# Reading a Nanobody Interface on the Ribonuclease P Protein

The surface this binder covers is a mixed one. A helix and neighbouring strands present a tryptophan, a phenylalanine and an isoleucine, with lysines and an aspartate set among them. It offers greasy area to rest on and charges to pair with.

The target is the protein component of ribonuclease P from a Parcubacteria group bacterium; the enzyme trims precursor transfer RNAs. The binder is a nanobody, a single antibody domain that makes contact mainly through three loops, CDR1, CDR2 and CDR3. Residues are numbered straight along each chain, not by an antibody scheme.

Target sequence: MLNAINRLTKKRDIQAVFKKGRWQDAPFLTIKFLLSQGHASRFCFSISNKVSKLAIKRNLIKRRLRHAIRELLPQIKIGYDVVAIVKPEIIKASYQEIEQALEQALRQAGLLSC

Starting nanobody: QVQLQESGGGLVQAGGSLRLSCAASGTSISDYSSGWYRQAPGKEREFVAAISSDGPTNYADSVKGRFTISRDNAKNTVYLQMNSLKPEDTAVYYCAVIKWDIDELTETRYWGQGTQVTVSS

Computed backbone of the complex, before any changes:
Amino acid sequence: MLNAINRLTKKRDIQAVFKKGRWQDAPFLTIKFLLSQGHASRFCFSISNKVSKLAIKRNLIKRRLRHAIRELLPQIKIGYDVVAIVKPEIIKASYQEIEQALEQALRQAGLLSC
Amino acid sequence: QVQLQESGGGLVQAGGSLRLSCAASGTSISDYSSGWYRQAPGKEREFVAAISSDGPTNYADSVKGRFTISRDNAKNTVYLQMNSLKPEDTAVYYCAVIKWDIDELTETRYWGQGTQVTVSS
């Protein structure tokens, strides 16, 4: 579970990321991101019925994404609002592929410290 | 129906410049993000440049400082200005537009057919 300080939840803030943010493509997902004024980076994602109609599969993908973000969090620069937008292909991806895709997206976007 | 047509490719000497255009029809690009991708023979399609609907841009490291993405909403067209071209820039260049669904957090992606860019040494 992500700590509350790392959750992007307010609609106004999510809308700002879509309106003003940059985007970075990767396997299985795209991230949209915006430098905010906060002290922590915040993440938003959900798994649409368009990706899978099976709640069990959507919950599995959601859990894998949450875990991947938590594992990468020590390397992620502070102060960014990030929305993860999943592609339908993610239903076939392993956890390792999801983590690697998320790391690739963050690195290419310049959001990783190293 | 959304359709994208790239143009402006061709043969150019190393160090030269080209400007690619991507004309859109069936929708207005003002509400969309747009991007350029490229695929060299035997390689995977790779990200080149992105522009958000509100203007912010992002570039692959290999093209930063040499390529500029822009758009003209009145002409419904996305551009890629490519300067200081190198032989490794040789590829088929694809335009993409992406419609974001903020409520579902999903994307719909449309692709052009591609335009060849060849950079001779």
């Amino acid at each position: 579970m992500l700590n509350a300080i790392n959750r992007l939840t307010k609609k106004r803030d999510i809308q700002a990321v879509f309106k003003k943010g940059r985007w970075q493509d990767a396997p299985f997902l795209t991230i949209k991101f915006l430098l905010s004024q906060g002290h922590a980076s915040r993440f938003c994602f959900s798994i649409s019925n368009k990706v899978s109609k099976l709640a069990i599969k959507r919950n599995l993908i959601k859990r894998r994404l949450r875990h991947a973000i938590r594992e990468l969090l020590p390397q992620i620069k502070i102060g960014y609002d990030v929305v993860a937008i999943v592609k339908p292909e993610i239903i076939k991806a392993s956890y390792q592929e999801i983590e690697q895709a998320l790391e690739q997206a963050l690195r290419q976007a310049g959001l990783l410290s190293c | 129906q959304v359709q994208l047509q790239e143009s402006g490719g061709g043969l150019v000497q190393a160090g030269g410049s080209l400007r690619l255009s991507c004309a859109a029809s069936g929708t207005s690009i003002s509400d969309y993000s747009s991007g350029w991708y490229r695929q060299a023979p035997g390689k995977e399609r790779e990200f080149v440049a992105a522009i958000s609907s509100d203007g912010p841009t992002n570039y692959a490291d290999s093209v930063k400082g040499r390529f500029t993405i822009s758009r003209d909403n009145a002409k419904n067209t996305v551009y890629l200005q490519m300067n200081s071209l190198k032989p490794e820039d040789t590829a088929v260049y694809y335009c993409a537009v992406i419609k974001w669904d903020i409520d579902e957090l999903t994307e719909t992606r449309y692709w052009g057919q591609g335009t060849q860019v060849t950079v001779s040494s």

On the target, Trp23 sits at the centre, with Phe18 on the helix and Thr30, Lys32 and Ile85 nearby. In the starting design, binder residues Ser33, Phe47, Ala50 and Ile98 rest against Trp23. Trp100 spans Phe18, Trp23, Thr30, Lys32 and Ile85, while Leu105 reaches greasy neighbours around Phe18.

The structures here are modelled, and each verdict on binding is also a computation, drawn from how a structure prediction model judged the interface; nothing was measured. Each round tests one swap, or several together, on the best design so far, called the template.

## Round 1: arginine 109 to histidine

Arg109 lies late in CDR3. In the template it forms a salt bridge with the target's Asp25 and a hydrogen bond to Thr30, though it also sits near Lys87, a like charge. The swap replaces it with histidine, which is smaller and mostly uncharged at neutral pH.

Note on arginine 109 to histidine: binding is predicted to go down, by a large margin. The template stays as it was.

His109 finds no lasting partner on the target, and the whole binder settles differently. Tyr37 loses its contacts with Asp25, while Asp103 picks up a salt bridge with Lys11. A likely reason is that histidine gives up the charge pairing without supplying a contact to replace it.

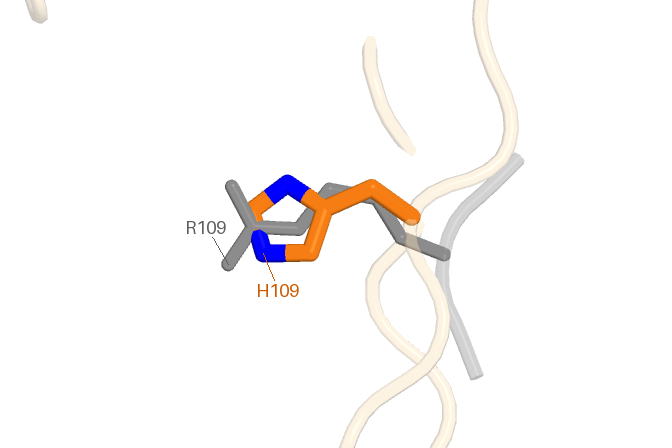
Close-up of arginine 109 to histidine, with the old side chain in gray, the new one in orange and the old binder laid onto the new pose; no target residue is close enough to be drawn. The close-ups each come from a single predicted structure, whose polar contacts are dashed; some don't hold up in repeat predictions, and the text doesn't count them.

## Round 2: serine 52 to tryptophan, aspartate 54 to phenylalanine, aspartate 101 to asparagine, arginine 109 to lysine

Two of these swaps are in CDR2, where Ser52 hydrogen-bonds to the backbone of the target's Gly21 and Asp54 rests against Lys19. The others are in CDR3, where Asp101 forms a salt bridge with Lys50 and Arg109 holds Asp25 and Thr30.

Of the two, the better predicted binder is the template, and by far. It carries on unchanged.

The model does not settle on a trustworthy placement for the variant, so its new contacts can't be read. The group replaces small or charged CDR2 residues with bulky aromatics and removes the charge at 101. Any of these might contribute, but the round cannot separate them.

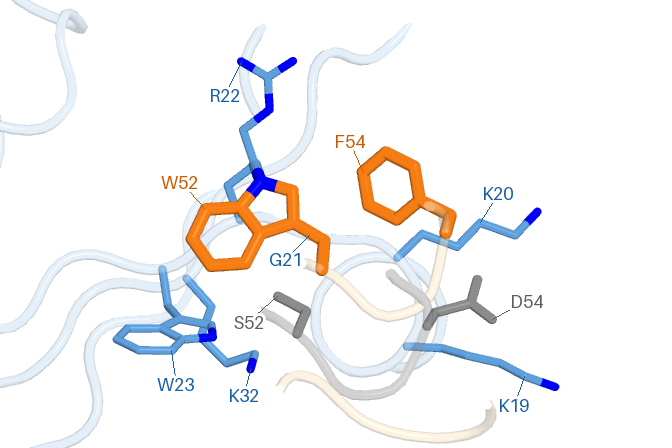
Close-up of serine 52 to tryptophan and aspartate 54 to phenylalanine, with the target's Lys19, Lys20, Gly21, Arg22, Trp23 and Lys32.

## Round 3: serine 34 to glycine

Ser34 is in CDR1, beside the serine that rests on Trp23. It only grazes Trp23 itself. Glycine removes the side chain altogether.

The computed binding call: improved relative to the template. Glycine 34 is carried forward.

The new residue grazes Trp23 much as the old one did. The one other change is that Glu107 no longer sits close to Asp25, a like charge. These contacts do little to explain the gain.

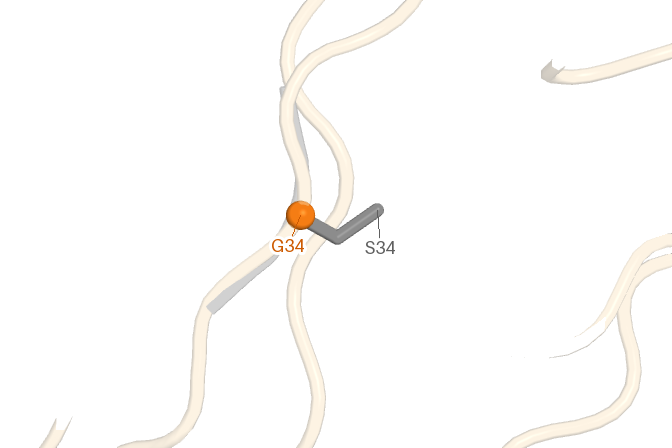
Close-up of serine 34 to glycine; no target residue is close enough to be drawn.

## Round 4: isoleucine 102 to threonine, leucine 105 to asparagine, threonine 106 to glycine, glutamate 107 to aspartate

All four swaps fall in CDR3. Ile102 rests on the target's Ile14, Gln15 and Phe18. Leu105 lies against Phe18, Phe45, Ser46 and Val83. Thr106 makes only light contact, and Glu107 hydrogen-bonds to Thr30 while resting on Ile85.

With these swaps in place, the binder plausibly binds the target much worse, according to the prediction. The template stays.

Thr102 keeps only Phe18, and Asn105 loses the greasy neighbours, brushing Ser48 and Lys50 instead. Asp107 now bonds to Lys50 through its backbone, and Glu104 gains bonds with Asn49. Replacing greasy leucine with polar asparagine probably hurts, but the swaps came together and their shares are unknown.

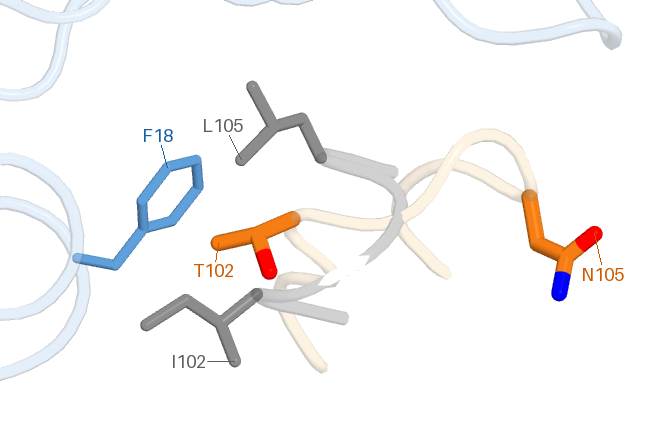
Close-up of leucine 105 to asparagine and isoleucine 102 to threonine, with the old binder laid onto the new pose and the target's Phe18 drawn.

## Round 5: glycine 34 to threonine, isoleucine 51 to valine, isoleucine 98 to methionine, isoleucine 102 to glutamine

This set touches all three loops. Gly34 grazes Trp23, Ile51 hydrogen-bonds to Trp23 through its own backbone, and Ile98 rests on the same tryptophan. Ile102 covers Ile14, Gln15 and Phe18.

The combination appears strongly detrimental to binding in the prediction. None of it is kept.

The modelled complex is too uncertain to show what the new side chains do. The contacts therefore offer no explanation, and no single swap can be blamed.

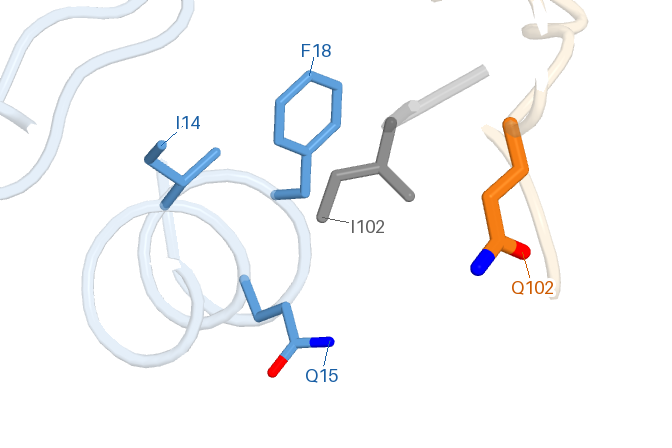
Close-up of isoleucine 102 to glutamine, with the variant laid onto the earlier design's pose and the target's Ile14, Gln15 and Phe18 drawn.

## Round 6: tryptophan 100 to phenylalanine

Trp100, in CDR3, lies across the target's Phe18, Trp23, Thr30, Lys32 and Ile85. Phenylalanine is smaller but still aromatic.

Note on tryptophan 100 to phenylalanine: binding is predicted to stay about where it was. The template keeps its tryptophan.

Phe100 touches all the same target residues, although Glu107 again sits near Asp25. A fair inference is that a flat aromatic ring is enough here, even without tryptophan's extra size.

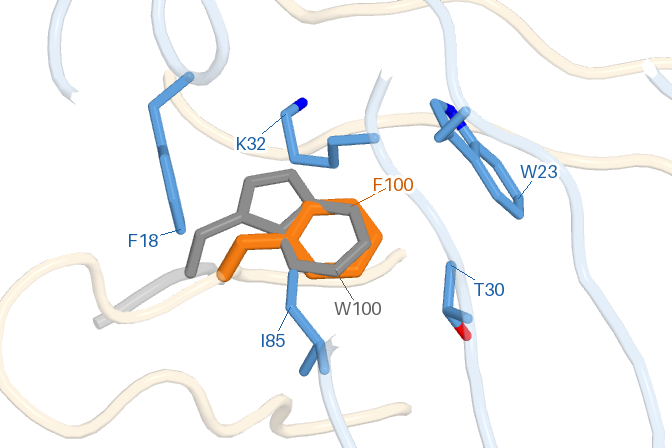
Close-up of tryptophan 100 to phenylalanine, with the target's Phe18, Trp23, Thr30, Lys32 and Ile85.

## Round 7: glutamate 107 to alanine

Glu107, near the end of CDR3, hydrogen-bonds to the target's Thr30 and rests on Ile85. Alanine removes both the charge and most of the side chain.

Of the two, neither is the clearly better predicted binder. The template is unchanged.

Ala107 only brushes Ile85, and the bond to Thr30 is gone. Nearby, Leu105 gains Ile14 and a backbone hydrogen bond to Ser46 but gives up Phe45, while Ile102 loses Ile14 and Glu104 loses its bond to Ser48. The small rearrangements may roughly cancel out.

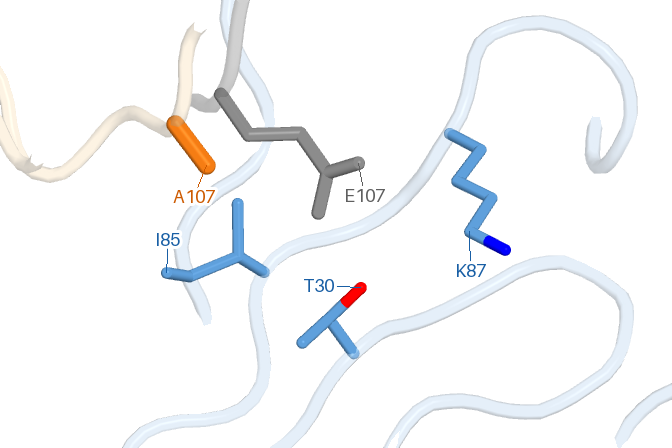
Close-up of glutamate 107 to alanine, with the target's Thr30, Ile85 and Lys87.

## Round 8: serine 33 to alanine

Ser33, in CDR1, rests against the target's Trp23. Alanine is nearly the same size but lacks the hydroxyl group.

The computed binding call: weakened relative to the template, which keeps its serine.

Ala33 still rests on Trp23, so the direct contact doesn't account for the loss. Farther off, Glu107 leaves Ile85 and Arg109 loses its hydrogen bond to Thr30. Those losses may contribute, though why this swap would cause them is unclear.

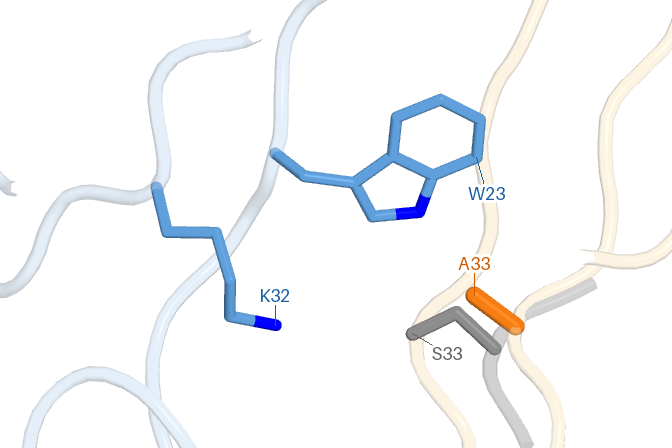
Close-up of serine 33 to alanine, with the target's Trp23 and Lys32.

## Round 9: tryptophan 100 to methionine

This is the CDR3 position that spans Phe18, Trp23, Thr30, Lys32 and Ile85 on the target. Methionine is greasy and flexible but has no ring.

With methionine 100 in place, the binder plausibly binds the target far worse, by the model's estimate. The template stands.

Met100 still reaches Phe18, Trp23, Lys32 and Ile85, and only Thr30 drops away. Since phenylalanine held steady here, the missing aromatic ring is the likeliest cause.

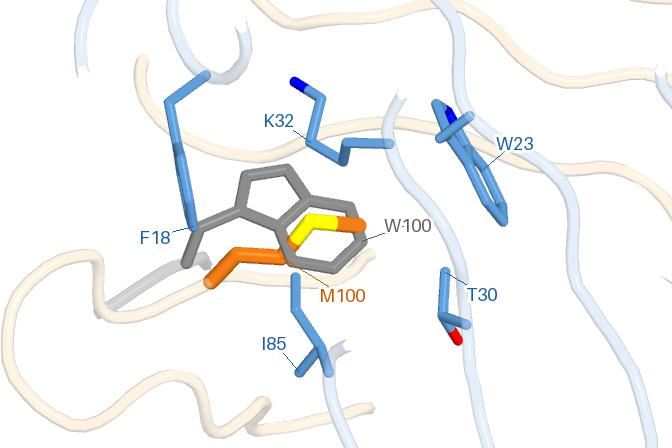
Close-up of tryptophan 100 to methionine, with the target's Phe18, Trp23, Thr30, Lys32 and Ile85.

## Round 10: serine 53 to glutamate

Ser53 sits in CDR2 and has no lasting contact with the target. Glutamate is longer and carries a negative charge.

Serine 53 to glutamate appears beneficial to binding in the prediction. It joins glycine 34 in the template.

Glu53 forms a salt bridge with the target's Lys32. Opposite charges meeting where there was no contact before is the probable reason for the gain.

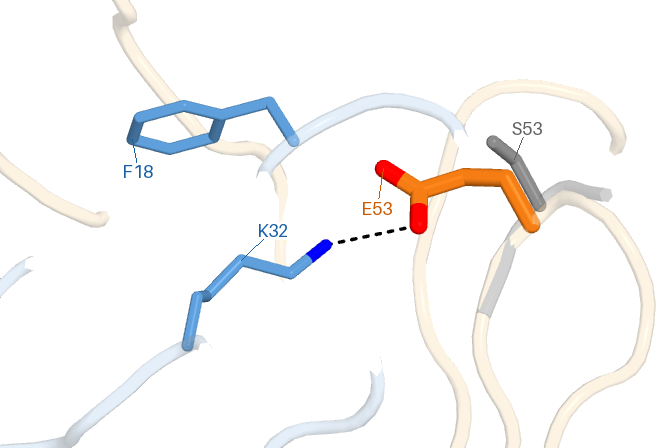
Close-up of serine 53 to glutamate, with the target's Phe18 and Lys32.

## Round 11: proline 56 to glycine, isoleucine 102 to serine, aspartate 103 to glutamate, glutamate 107 to alanine

Pro56, in CDR2, lightly touches the target's Lys20, Gly21 and Arg22. In CDR3, Ile102 rests on Ile14, Gln15 and Phe18, Asp103 forms a salt bridge with Lys11, and Glu107 holds Thr30 and Ile85.

Note on this group: binding is predicted to go up. All four swaps are carried forward.

Several direct contacts shrink: Ser102 keeps Gln15 and Phe18 but loses Ile14, and Glu103 has no steady partner. Elsewhere, Gly34 and Asp61 gain backbone hydrogen bonds to Trp23 and Gln108, and Tyr37 now rests on Trp23. These gains may outweigh the losses. Alanine 107 alone was neutral in an earlier template, but the credit can't be divided among the four.

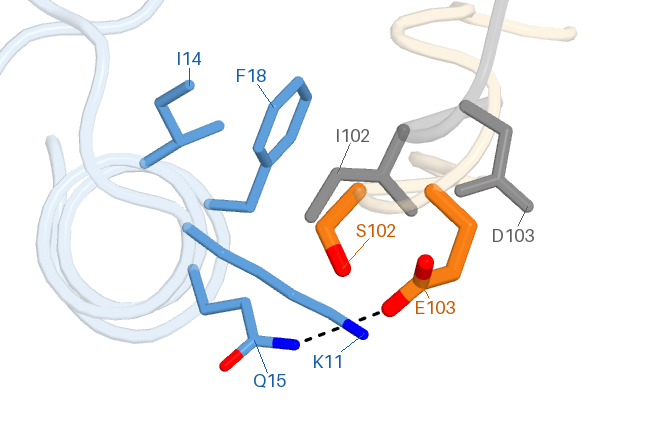
Close-up of isoleucine 102 to serine and aspartate 103 to glutamate, with the target's Lys11, Ile14, Gln15 and Phe18.

## Round 12: alanine 50 to phenylalanine, asparagine 58 to aspartate, isoleucine 98 to lysine, glutamate 104 to leucine

Ala50 in CDR2 and Ile98 in CDR3 both rest on the target's Trp23. Asn58, also in CDR2, lies against Arg22, and Glu104 in CDR3 lightly meets Ser46.

Of the two, the better predicted binder is the template, by a wide margin. Nothing changes in it.

The variant's placement is too uncertain for its contacts to be read. A bulky ring at 50 and a charge at 98 both look awkward beside Trp23, but that is inference, and the swaps were not tested apart.

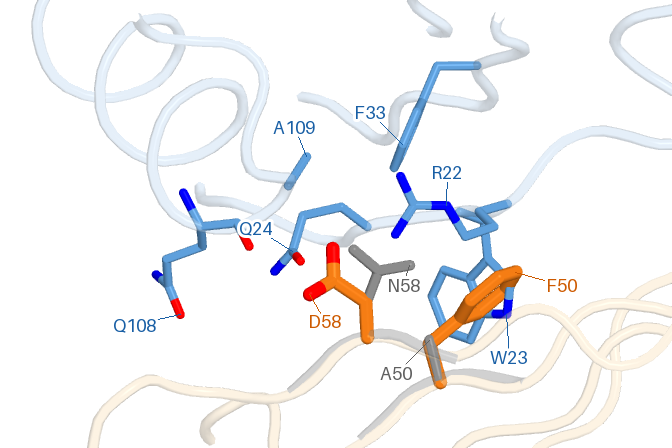
Close-up of asparagine 58 to aspartate and alanine 50 to phenylalanine, with the variant laid onto the earlier design's pose and the target's Arg22, Trp23, Gln24, Phe33, Gln108 and Ala109 drawn.

## Round 13: glutamate 104 to arginine

Glu104, in CDR3, has only slight contact with the target's Ser46. Arginine reverses its charge.

The computed binding call: about unchanged relative to the template, which keeps glutamate.

Arg104 meets Ser46 just as lightly. With so little contact before or after, the charge at this position probably matters little.

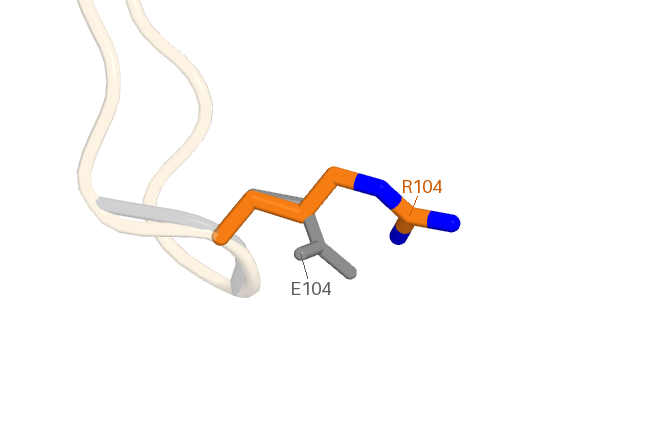
Close-up of glutamate 104 to arginine; no target residue is close enough to be drawn.

## Round 14: arginine 109 to phenylalanine

Arg109 still holds the target's Asp25 by a salt bridge and Thr30 by a hydrogen bond, with Lys87 close by. Phenylalanine trades charge for a greasy ring.

With phenylalanine 109 in place, the binder plausibly binds the target about the same, as modelled. Arginine stays in the template.

Phe109 rests on Trp23 instead. Asn58 gains hydrogen bonds to Arg22 and to the backbone of Trp23, while Asp61 loses its bond to Gln108. Aromatic contact with Trp23 may make up for the lost charge pairing, as histidine did not in the starting design.

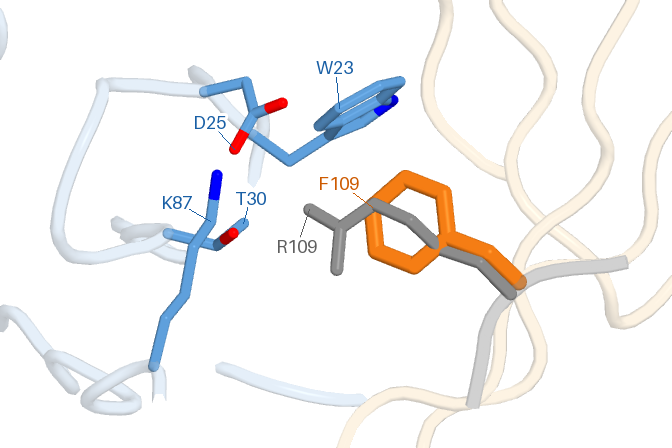
Close-up of arginine 109 to phenylalanine, with the target's Trp23, Asp25, Thr30 and Lys87.

## Round 15: glycine 35 to glutamate, asparagine 58 to tyrosine, glutamate 103 to threonine, arginine 109 to glutamate

Gly35, in CDR1, grazes the target's Trp23. Asn58 rests on Arg22, Glu103 has no steady contact, and Arg109 pairs with Asp25 and Thr30.

The group appears highly detrimental to binding in the prediction. The template is kept.

Again the model offers no placement firm enough to interpret. Glutamate at 109 would bring a negative charge toward Asp25, a plausible source of trouble, but the other swaps may matter as much.

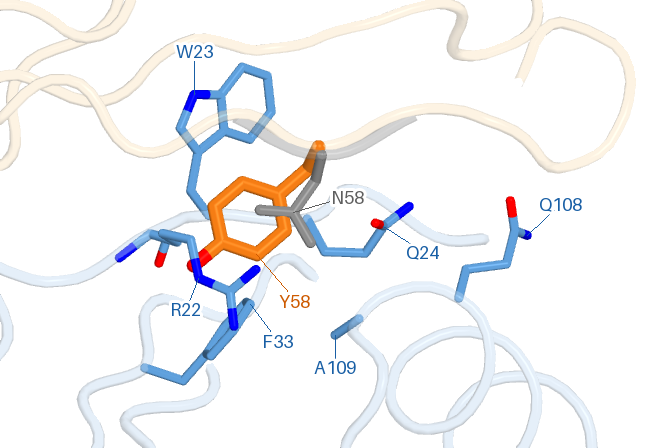
Close-up of asparagine 58 to tyrosine, with the variant laid onto the earlier design's pose and the target's Arg22, Trp23, Gln24, Phe33, Gln108 and Ala109 drawn.

## Round 16: serine 33 to glycine, serine 102 to isoleucine, glutamate 103 to aspartate, arginine 109 to serine

Ser33 rests on the target's Trp23, and Ser102 on Gln15 and Phe18. Glu103 has no steady partner, while Arg109 holds Asp25 and Thr30. The swaps at 102 and 103 restore the starting residues.

Note on this group: binding is predicted to go down. The template does not change.

Ile102 gains Lys19, but Gly33 only skims Trp23 and Ser109 touches nothing steadily. The supporting contacts from Gly34, Tyr37 and Asp61 to Trp23 and Gln108 also vanish. Lost contact at 33 and 109 probably outweighs the gain at 102, though the shares are unresolved.

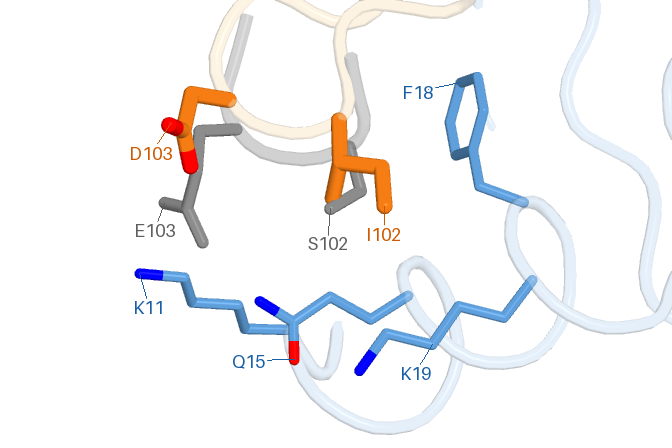
Close-up of serine 102 to isoleucine and glutamate 103 to aspartate, with the target's Lys11, Gln15, Phe18 and Lys19.

## Round 17: alanine 50 to glycine, isoleucine 51 to phenylalanine, glycine 56 to valine, aspartate 101 to alanine

Three swaps are in CDR2: Ala50 rests on the target's Trp23, Ile51 bonds to it through its backbone, and Gly56 lightly touches Arg22. Asp101, in CDR3, slightly touches Phe18.

Of the two, the better predicted binder is the template, which stays in place.

Gly50 only skims Trp23, while Phe51 keeps the backbone bond. Val56 and Ser52 now rest on Arg22, and Ser52 and Asn58 bond to the backbone of Trp23. Gly34, Tyr37 and Asp61 lose supporting contacts. Weaker cover of Trp23 by residue 50 may be part of the cause, but the swaps are not separated.

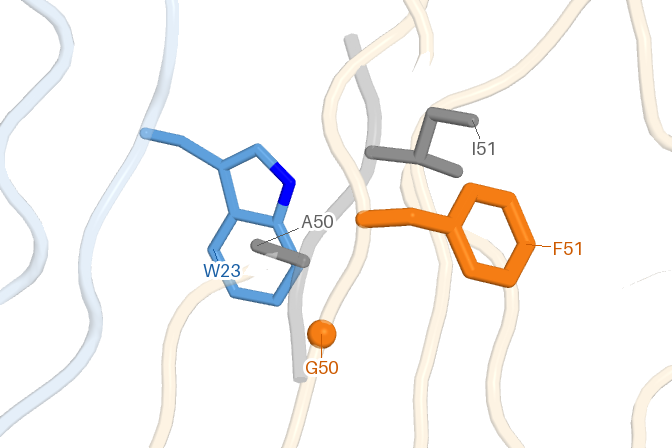
Close-up of isoleucine 51 to phenylalanine and alanine 50 to glycine, with the target's Trp23.

## Round 18: aspartate 54 to serine

Asp54, in CDR2, lightly touches the target's Lys20. Serine is smaller and uncharged but still polar.

The computed binding call: about unchanged relative to the template, so aspartate stays.

Ser54 hydrogen-bonds to the backbone of Lys20, and Asp61 gains a salt bridge with Arg107. The new bonds bring no predicted gain, and the contacts don't show why.

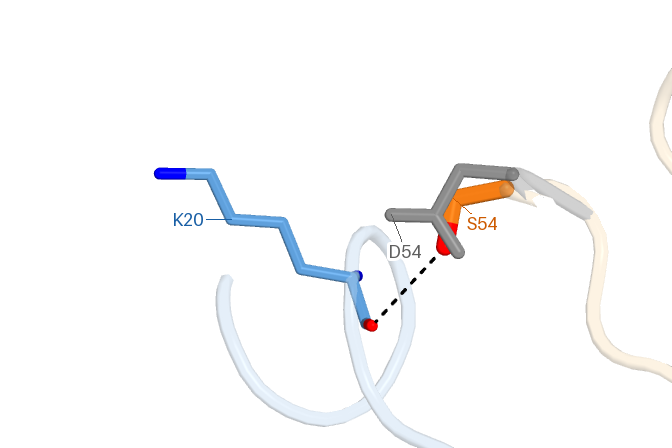
Close-up of aspartate 54 to serine, with the target's Lys20.

## The final design

The best design is the template set in round 11. It carries glycine 34, glutamate 53, glycine 56, serine 102, glutamate 103 and alanine 107, and it is predicted to bind far better than the starting nanobody.

Final nanobody: QVQLQESGGGLVQAGGSLRLSCAASGTSISDYSGGWYRQAPGKEREFVAAISEDGGTNYADSVKGRFTISRDNAKNTVYLQMNSLKPEDTAVYYCAVIKWDSEELTATRYWGQGTQVTVSS

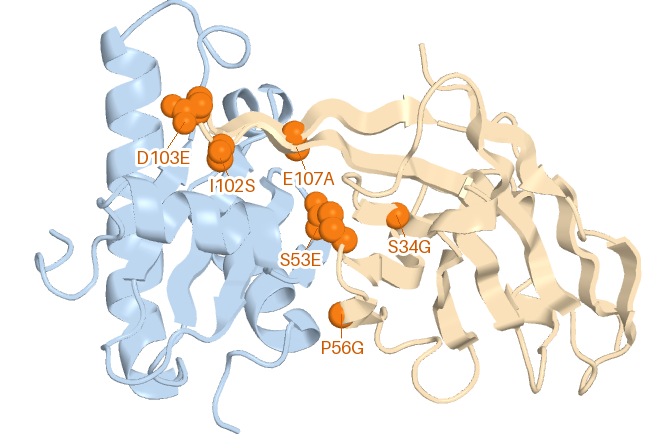
The whole final complex, with the target in pale blue, the binder in pale orange and the side chains that differ from the start shown as orange spheres.

## What this target wants from a binder

The predictions favor building around the target's Trp23 and its neighbours. Binder position 100 needs an aromatic side chain: tryptophan and phenylalanine score alike, while methionine falls far behind despite reaching most of the same residues. Position 53 suits an acid that can pair with Lys32.

In CDR1, glycine is favored over serine at 34, and serine over alanine at 33. Glycine at 33 also appeared in a losing group. Small alanine at 50 and greasy isoleucine at 98 look worth keeping beside Trp23, and so does leucine at 105 near Phe18, but their replacements were tested only in groups.

Position 109 needs a real partner. Arginine can pair with Asp25, and phenylalanine can rest on Trp23; histidine did neither and fared much worse. Glutamate, lysine and serine there appeared only in losing groups, so their own effects are uncertain.

Positions 54 and 104 tolerate the single changes tried, as did 107 in an earlier template. Serine at 102 works within the winning group, but its own effect is unknown. The predictions advise against giving up the ring at 100 or leaving 109 without a partner, and urge caution with large combined changes around Trp23.